A binder at this site must cover a stretch of β-strands rich in serine and valine, with an adjoining helix and charges of both signs close by. Small side chains offer little to grip, and any polar group that is buried needs a partner to replace its water. The target is a YdgH/BhsA/McbA-like domain-containing protein from Enterobacteriaceae, and the binder is an antibody Fv.

Target sequence: MKSIKLLLAAMLVFTSIGQAFAIEEVQSSEGRVAIGSVSASGALTLDDLTAELGHKAQAAGASSFRVVSAGGRNTLNGVAELYK

Starting design: VH: DVQLQESGPSLVKPSQTLSLTCSVTGDSIKYVGYSWIRKFPGNRLEYMGYVDEDGDADYNPSLKSRISITRDTSKNQYYLDLNSVTTEDTATYYCANFNPTYWGQGTLVTVSA VL: DIVLTQSPATLSVTPGNSVSLSCRASQSEINIMHWYQQKSHESPRLLIKYKDERESGIPSRFSGSGSGTDFTLSINSVETEDFGMYFCQQLGTTHSTFGGGTKLEIK

Predicted starting complex, target first:
């Protein structure tokens, strides 16, 4: 029973931190100006891949990013388009 | 806006190394990936490879034994080295961003004795 | 390698008519398909990204579609400025490849 409370507390901490500083992931390029692309490889989960792509997008000064490719057999590789 | 400009020799002898430079202005190459693409006589395009935002390169397998793509973020430049060229490497060489959406003007490189 | 076969190799059209350009992939699971226009002595110009998204500044007469191995670039009411070479490009499951191109010319 302790694990449920710990998981919820951990999730709230992650979501609060993510919301404060997370770059927006978007699902379309509508109304946005592309500034380039970033890639990531070797991720174990889709969430890890997306997080790495988001971190690279933020470092590049983008306002948002879109995952445009994701796949792989043992590890996941992906590409994100970055927007102003 | 981002602008890309190729520079390097227009004539290279067979067996030599073809070396080109792409100068990027209007944004930093430190944060996004950049590529080299060539167009052969007869209008065939070939994606040669790219260097990503971590400085890691990925190459077309048909070129992997003789290609190198590198960068210098302090100069905001990235480079193509193609070893052991033959006349079959005669092409217009383009630098471009990863997708690509921005292209340089292209530079014709002739490989001839 | 994924081979992209574009057809027809040459397409002659009278301005004002509509055309479709085909790009057929040797394998399914194409995650990224782009379409480019290249006019003589110019760099390629991105028209359609991700199969069906028009790049900023591209006229609405251009559209893209397709799935699996069959992809199409459509040009509704061709204008004289549209003549030139058109290329498809895949990027995703293997290294990127381009199709052999379709030349669009005035009839």
């Amino acid at each position: 029973m302790k694990s449920i409370k710990l998981l919820l507390a951990a999730m709230l901490v992650f979501t609060s931190i993510g919301q404060a500083f997370a770059i927006e992931e978007v699902q379309s390029s509508e109304g946005r100006v592309a500034i380039g692309s970033v890639s990531a490889s070797g991720a174990l989960t889709l969430d890890d891949l997306t997080a790495e792509l988001g971190h690279k997008a933020q470092a590049a000064g983008a306002s948002s990013f879109r995952v445009v490719s994701a796949g792989g057999r043992n590890t996941l590789n992906g590409v994100a388009e970055l927007y102003k | 806006d981002v602008q890309l400009q190729e520079s390097g020799p227009s004539l290279v002898k067979p067996s030599q190394t073809l070396s080109l430079t792409c100068s990027v202005t209007g944004d930093s190459i430190k944060y996004v990936g950049y590529s080299w693409i060539r167009k052969f006589p007869g209008n065939r395009l070939e994606y040669m490879g790219y260097v990503d935002e971590d400085g890691d390169a990925d190459y077309n397998p048909s070129l992997k034994s003789r290609i190198s793509i590198t960068r210098d973020t302090s100069k905001n430049q990235y480079y193509l080295d193609l070893n052991s060229v033959t006349t079959e490497d005669t092409a217009t060489y383009y630098c471009a961003n990863f997708n690509p959406t921005y292209w340089g003007q292209g530079t014709l490189v002739t490989v001839s004795a | 390698d994924i081979v992209l076969t574009q057809s027809p190799a040459t397409l002659s059209v009278t301005p004002g008519n509509s055309v479709s350009l085909s790009c057929r992939a040797s394998q399914s699971e194409i995650n990224i398909m782009h379409w480019y226009q290249q006019k003589s002595h110019e760099s390629p110009r991105l028209l359609i990204k991700y199969k069906d998204e028009r790049e900023s500044g591209i006229p609405s007469r251009f559209s893209g579609s397709g799935s699996g191995t069959d992809f199409t670039l459509s040009i509704n009411s061709v204008e004289t400025e549209d003549f030139g070479m058109y290329f498809c490009q895949q990027l995703g499951t293997t290294h990127s490849t381009f199709g052999g191109g379709t030349k669009l010319e005035i009839k």

Residues are numbered sequentially along each chain, not by an antibody scheme. Every structure and change in binding here comes from computation, not measurement. The reference is the best design so far, and each round starts from it.

## Round 1

The edits are E to P at heavy position 53 and F to V at heavy position 98. E53 lies against target V38 and K56, forming a salt bridge with K56 and a hydrogen bond to the S39 backbone. F98 rests on target S37 and V79.

With these edits, predicted affinity falls, and no reliable pose emerges. Proline cannot pair with lysine and valine has less reach than phenylalanine, so either could be responsible.

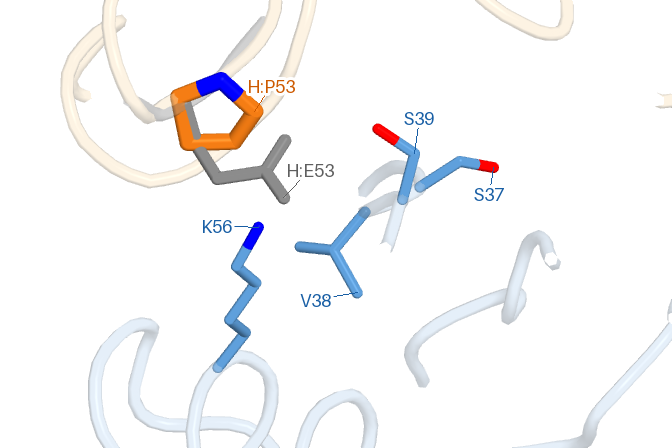
Heavy E to P at position 53 near target S37, V38, S39 and K56, with the old side chain gray, the new one orange and target residues blue. Each close-up shows one of several predicted models, with close polar atoms joined by dashes; a bond that most other predictions lack is treated as absent in the text.

## Round 2

The edits are V to L at heavy position 32 and T to V at light position 94. V32 sits against target G36 and S37, while T94 has no lasting contact.

This binder should bind more avidly than the reference, and both edits carry forward. L32 grazes target I35, S37, V38, A60 and L82, and V94 stays clear. Light E53 now lies near the like-charged target E81. Leucine may fill a shallow nonpolar patch better, though its contribution is not isolated.

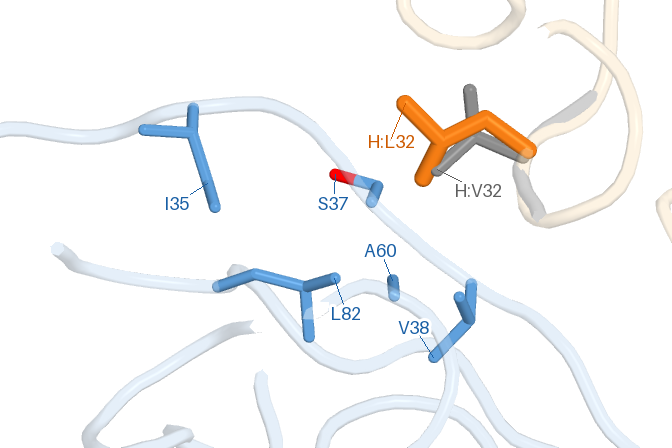
Heavy V to L at position 32, with target I35, S37, V38, A60 and L82.

## Round 3

The edits are Y to W at light position 50 and E to W at light position 53. Y50 lies on target V68 and E81 and hydrogen-bonds to E81. E53, also near E81, hydrogen-bonds to target S29 and pairs with R66.

On a quick pass, the prediction is that this hurts binding badly. The model finds no dependable pose. Two bulky indoles probably fit poorly where a hydroxyl and a carboxylate had partners.

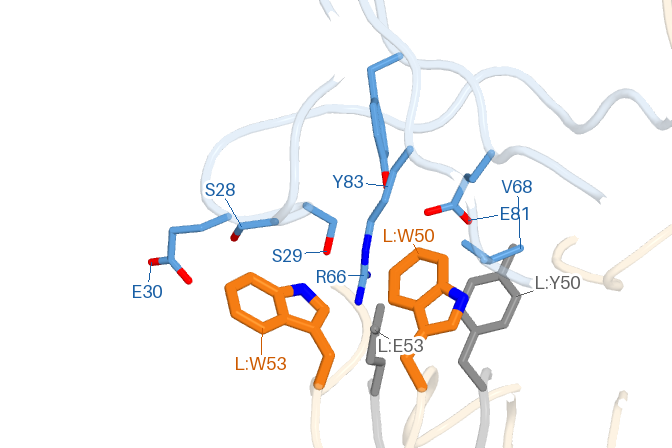
Light Y to W at position 50 and E to W at position 53, with target S29, R66, V68 and E81.

## Round 4

The edits are N to H at heavy position 99 and K to Y at light position 49. N99 hydrogen-bonds to target S37, and K49, a framework residue, forms a salt bridge with target E81.

The binder bearing them greatly underperforms the reference in predicted binding, and its placement is uncertain. Tyrosine cannot balance the charge of E81, and histidine may miss asparagine's hydrogen-bond geometry.

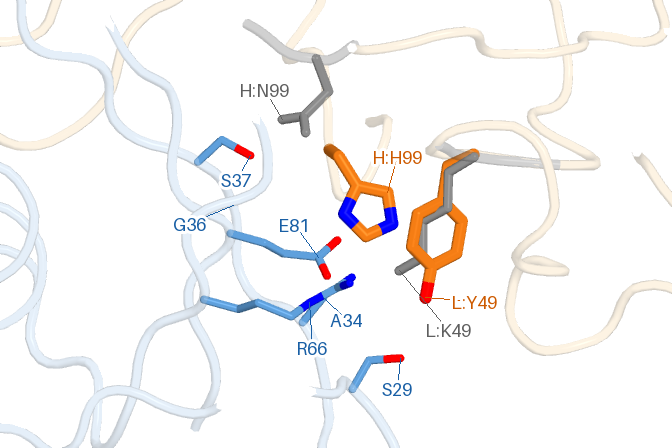
Heavy N to H at position 99 and light K to Y at position 49, with target G36, S37 and E81.

## Round 5

The edits are Y to I at light position 50 and E to Y at light position 53. The old residues bond to target E81 and to S29 and R66, respectively.

For this variant, computed affinity is far lower than the reference's, again without a trustworthy pose. Isoleucine offers no hydrogen bond and tyrosine no charge, which suggests that hydrophobic surface cannot replace these polar contacts.

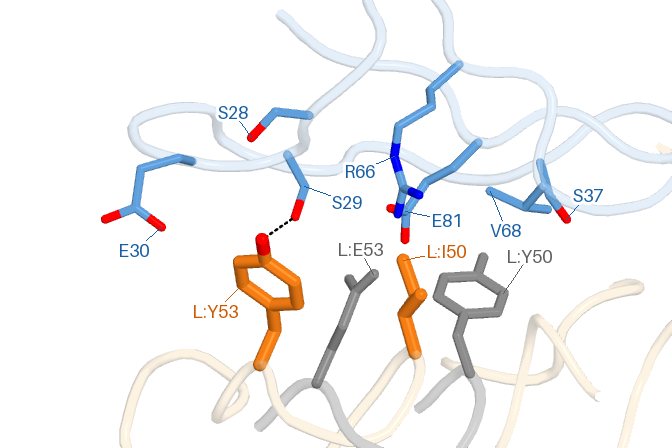
Light Y to I at position 50 and E to Y at position 53, with target S29, R66, V68 and E81.

## Round 6

The edits are G to N at heavy position 33 and E to D at heavy position 53. G33 only brushes target S37, while E53 reaches V38, K56 and the S39 backbone.

Predicted affinity rises, and the pair enters the reference. N33 hydrogen-bonds to target S39. The shorter D53 gives up V38 and S39 but keeps the K56 salt bridge. The two plausibly divide the work that glutamate did alone.

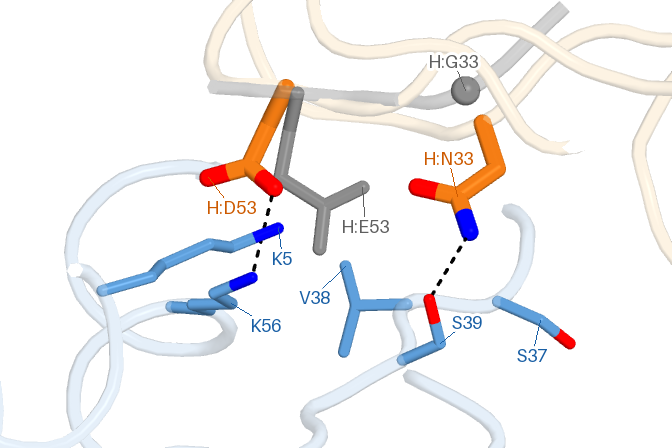
Heavy G to N at position 33 and E to D at position 53, with target S37, V38, S39 and K56.

## Round 7

The edits are D to S at heavy position 56 and E to Q at light position 53. D56 has no persistent contact, and E53 engages target S29 and R66.

This binder should bind less avidly than the reference. S56 remains free, and Q53 keeps the S29 bond but loses the salt bridge. Light I32 also leaves target V79, and light T93 leaves N77. Since glutamine nearly matches glutamate in shape, the missing charge is the likely cause.

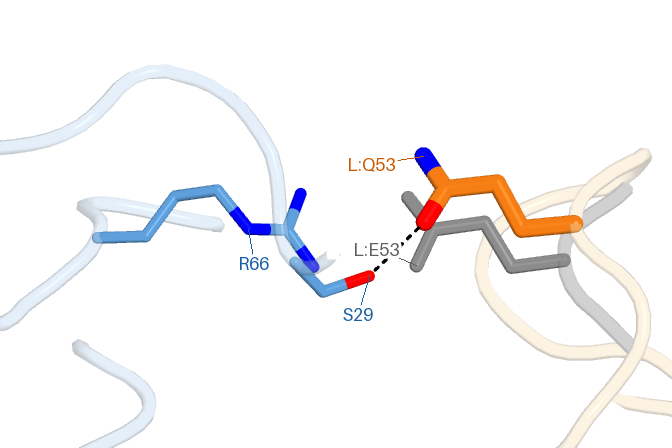
Light E to Q at position 53, with target S29 and R66.

## Round 8

The edits are D to I at heavy position 52 and Y to D at light position 50. D52 makes no regular contact. Y50 now lies across target R66, V68 and E81, still bonded to E81.

At first look, the pair sharply hurts modelled binding. The pose moves: I52 meets target S39, D50 pairs with R66, and heavy N33 gains contacts with S37 and V38. Heavy N99 loses its S37 bond, and light I32 leaves S69 and V79. A new salt bridge apparently cannot make up for the lost ring and displaced contacts.

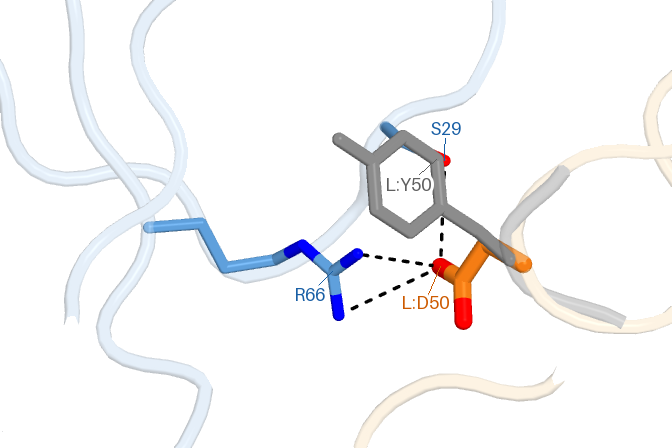
Light Y to D at position 50, with target S29 and R66.

## Round 9

The edits are N to W at heavy position 33 and Y to W at light position 50. N33 hydrogen-bonds to target S39, and Y50 spans R66, V68 and E81.

The binder bearing them is predicted to fall far short of the reference, with no convincing pose. Either indole may crowd the strands. Every replacement of light Y50 so far accompanies a large drop, though always alongside another edit.

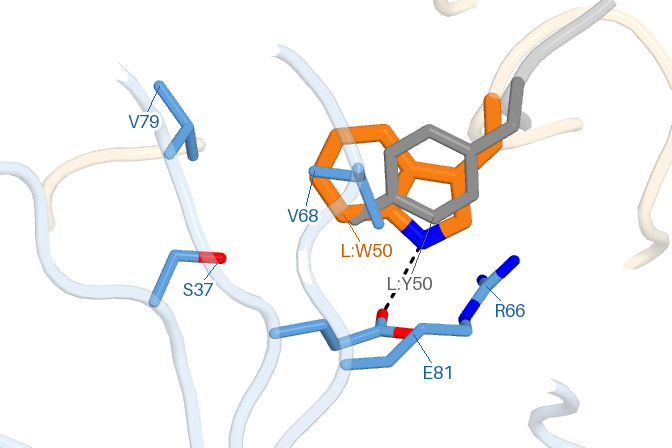
Light Y to W at position 50, with target R66, V68 and E81.

## Round 10

The edits are Y to E at heavy position 31 and N to D at heavy position 33. Y31 covers A59 and A60 on the target helix, and N33 bonds to S39.

This variant's expected affinity is lower. Both new residues keep those contacts, but heavy F98 leaves target S37 and light E53 loses its S29 bond. Acids beside alanines and a serine may pay to shed water without gaining a countercharge.

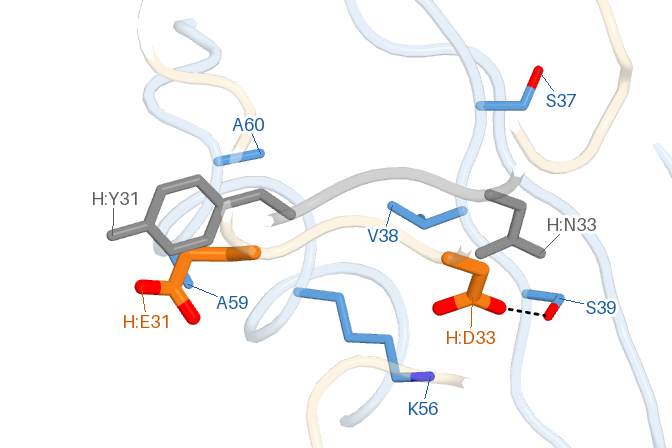
Heavy Y to E at position 31 and N to D at position 33, with target S39, A59 and A60.

## Round 11

The edits are D to E at heavy position 56 and T to S at light position 93. D56 has no stable partner, while T93 rests on target G71 and N77.

Predicted affinity holds steady, and the reference stays. E56 finds no partner either, and S93 just skims target S69. The threonine's contacts seem to add little.

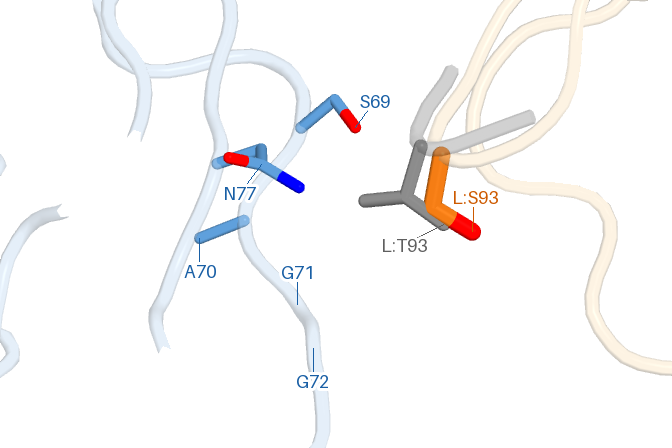
Light T to S at position 93, with target S69, G71 and N77.

## Round 12

The edits are D to G at heavy position 53 and E to L at light position 53. The heavy acid pairs with target K56, and the light one with R66 while bonding to S29.

This binder should bind less avidly than the reference. G53 loses contact, L53 only grazes target S29, and light K49 parts from E81. Light I32 leaves target S69 and V79. Heavy N33 gains V38 and heavy Y50 bonds to S39, but these probably cannot offset the lost salt bridges.

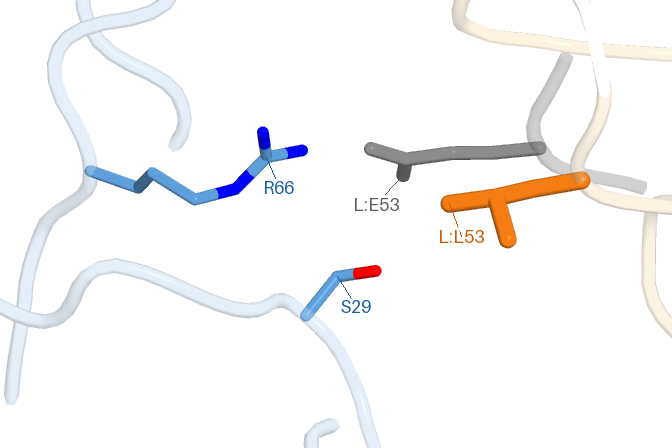
Light E to L at position 53, with target S29 and R66.

## Round 13

The edits are N to D at light position 31 and G to S at light position 92. N31 lies against target S69 and hydrogen-bonds to it, while G92 makes glancing contact there.

A quick look suggests that the pair helps predicted binding, and both edits are kept. D31 and S92 meet target S69 as their predecessors did, so the contacts do not explain the gain.

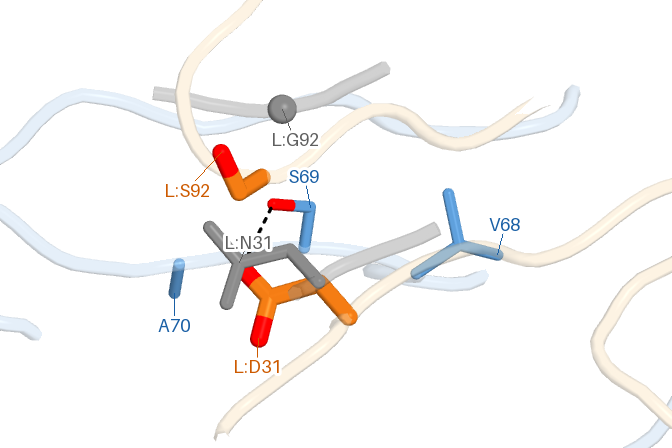
Light N to D at position 31 and G to S at position 92, with target V68, S69 and A70.

## Round 14

The edits are T to Q at heavy position 101 and I to R at light position 32. T101 has no sustained contact, and I32 sits on target V68 and S69.

The binder bearing them outperforms the reference in modelled binding and replaces it. Q101 rests on target A34 and hydrogen-bonds to its backbone, while R32 keeps isoleucine's contacts. Heavy Y102 also bonds to the A34 backbone, and heavy N99 reaches G36 and the S37 backbone. Light D31 loses its packing on S69, and light Y50 on R66. The added backbone bonds are the likeliest benefit, though neither edit is tested alone.

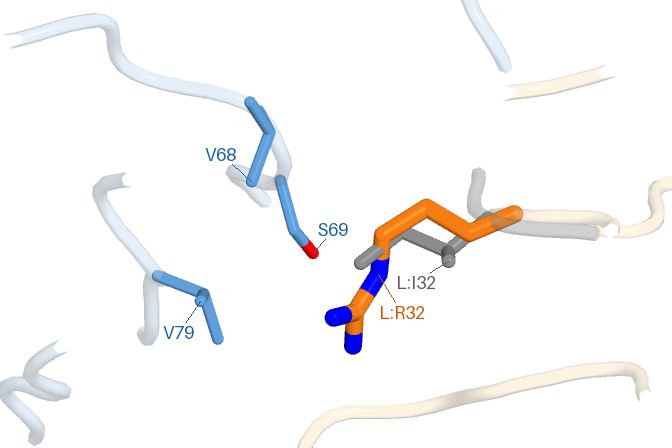
Light I to R at position 32, with target V68, S69 and V79.

## Round 15

The edits are E to I at light position 29 and S to W at light position 96. Neither old residue holds a contact with the target.

The variant's computed affinity is much lower. I29 stays clear and W96 merely brushes target V79. Heavy N99 and Q101 lose their backbone bonds, N99 leaves target G36, and light E53 nears E81. The indole may wedge the neighboring heavy loop away from the target.

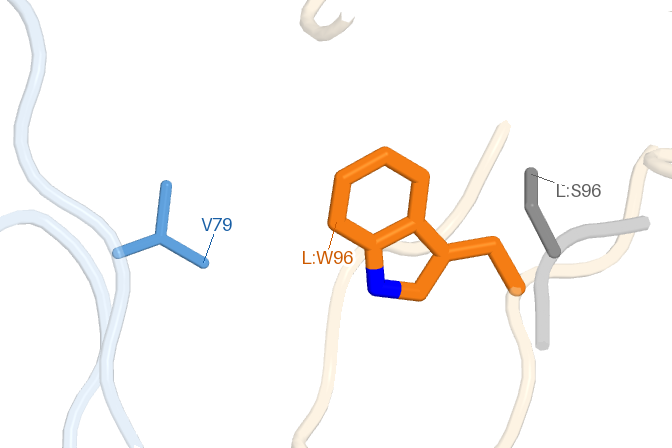
Light S to W at position 96, with target V79.

## What this target wants

The best design comes from round 14, with a confidently modelled interface and far better predicted binding than the start. It retains both edits from each of rounds 2, 6, 13 and 14.

Final design: VH: DVQLQESGPSLVKPSQTLSLTCSVTGDSIKYLNYSWIRKFPGNRLEYMGYVDDDGDADYNPSLKSRISITRDTSKNQYYLDLNSVTTEDTATYYCANFNPQYWGQGTLVTVSA VL: DIVLTQSPATLSVTPGNSVSLSCRASQSEIDRMHWYQQKSHESPRLLIKYKDERESGIPSRFSGSGSGTDFTLSINSVETEDFGMYFCQQLSTVHSTFGGGTKLEIK

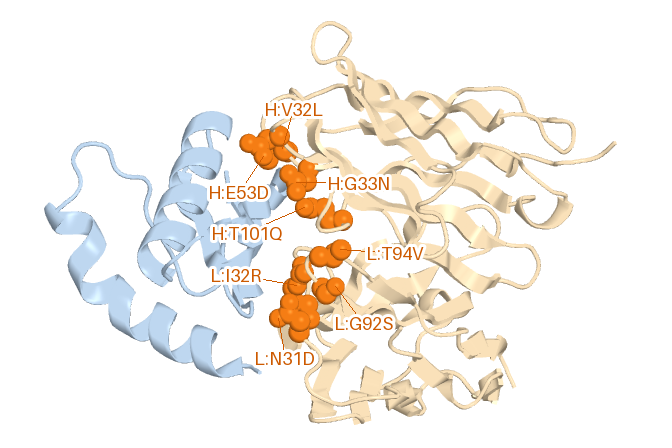
The final complex, with the target pale blue, the binder pale orange and side chains that differ from the start as orange spheres.

The predictions favor matched charges: acids at heavy 53 and 54 for target K56, glutamate at light 53 for R66, and lysine at light 49 for E81. Tyrosine at light 50 both covers target V68 and bonds to E81.

Along target A34 to S39, they favor neutral hydrogen-bonding residues: heavy N33, N99, Q101 and Y102. Packing comes from heavy Y31 on the target helix, heavy L32 on G36, heavy F98 on S37 and V79, and light R32 on V68 and S69. Light D31 adds a hydrogen bond to S69.

They disfavor removing paired charges, replacing light Y50, putting acids at heavy 31 and 33 together, and adding tryptophan at the positions tried. Because all edits come in pairs, each single-position preference remains an inference.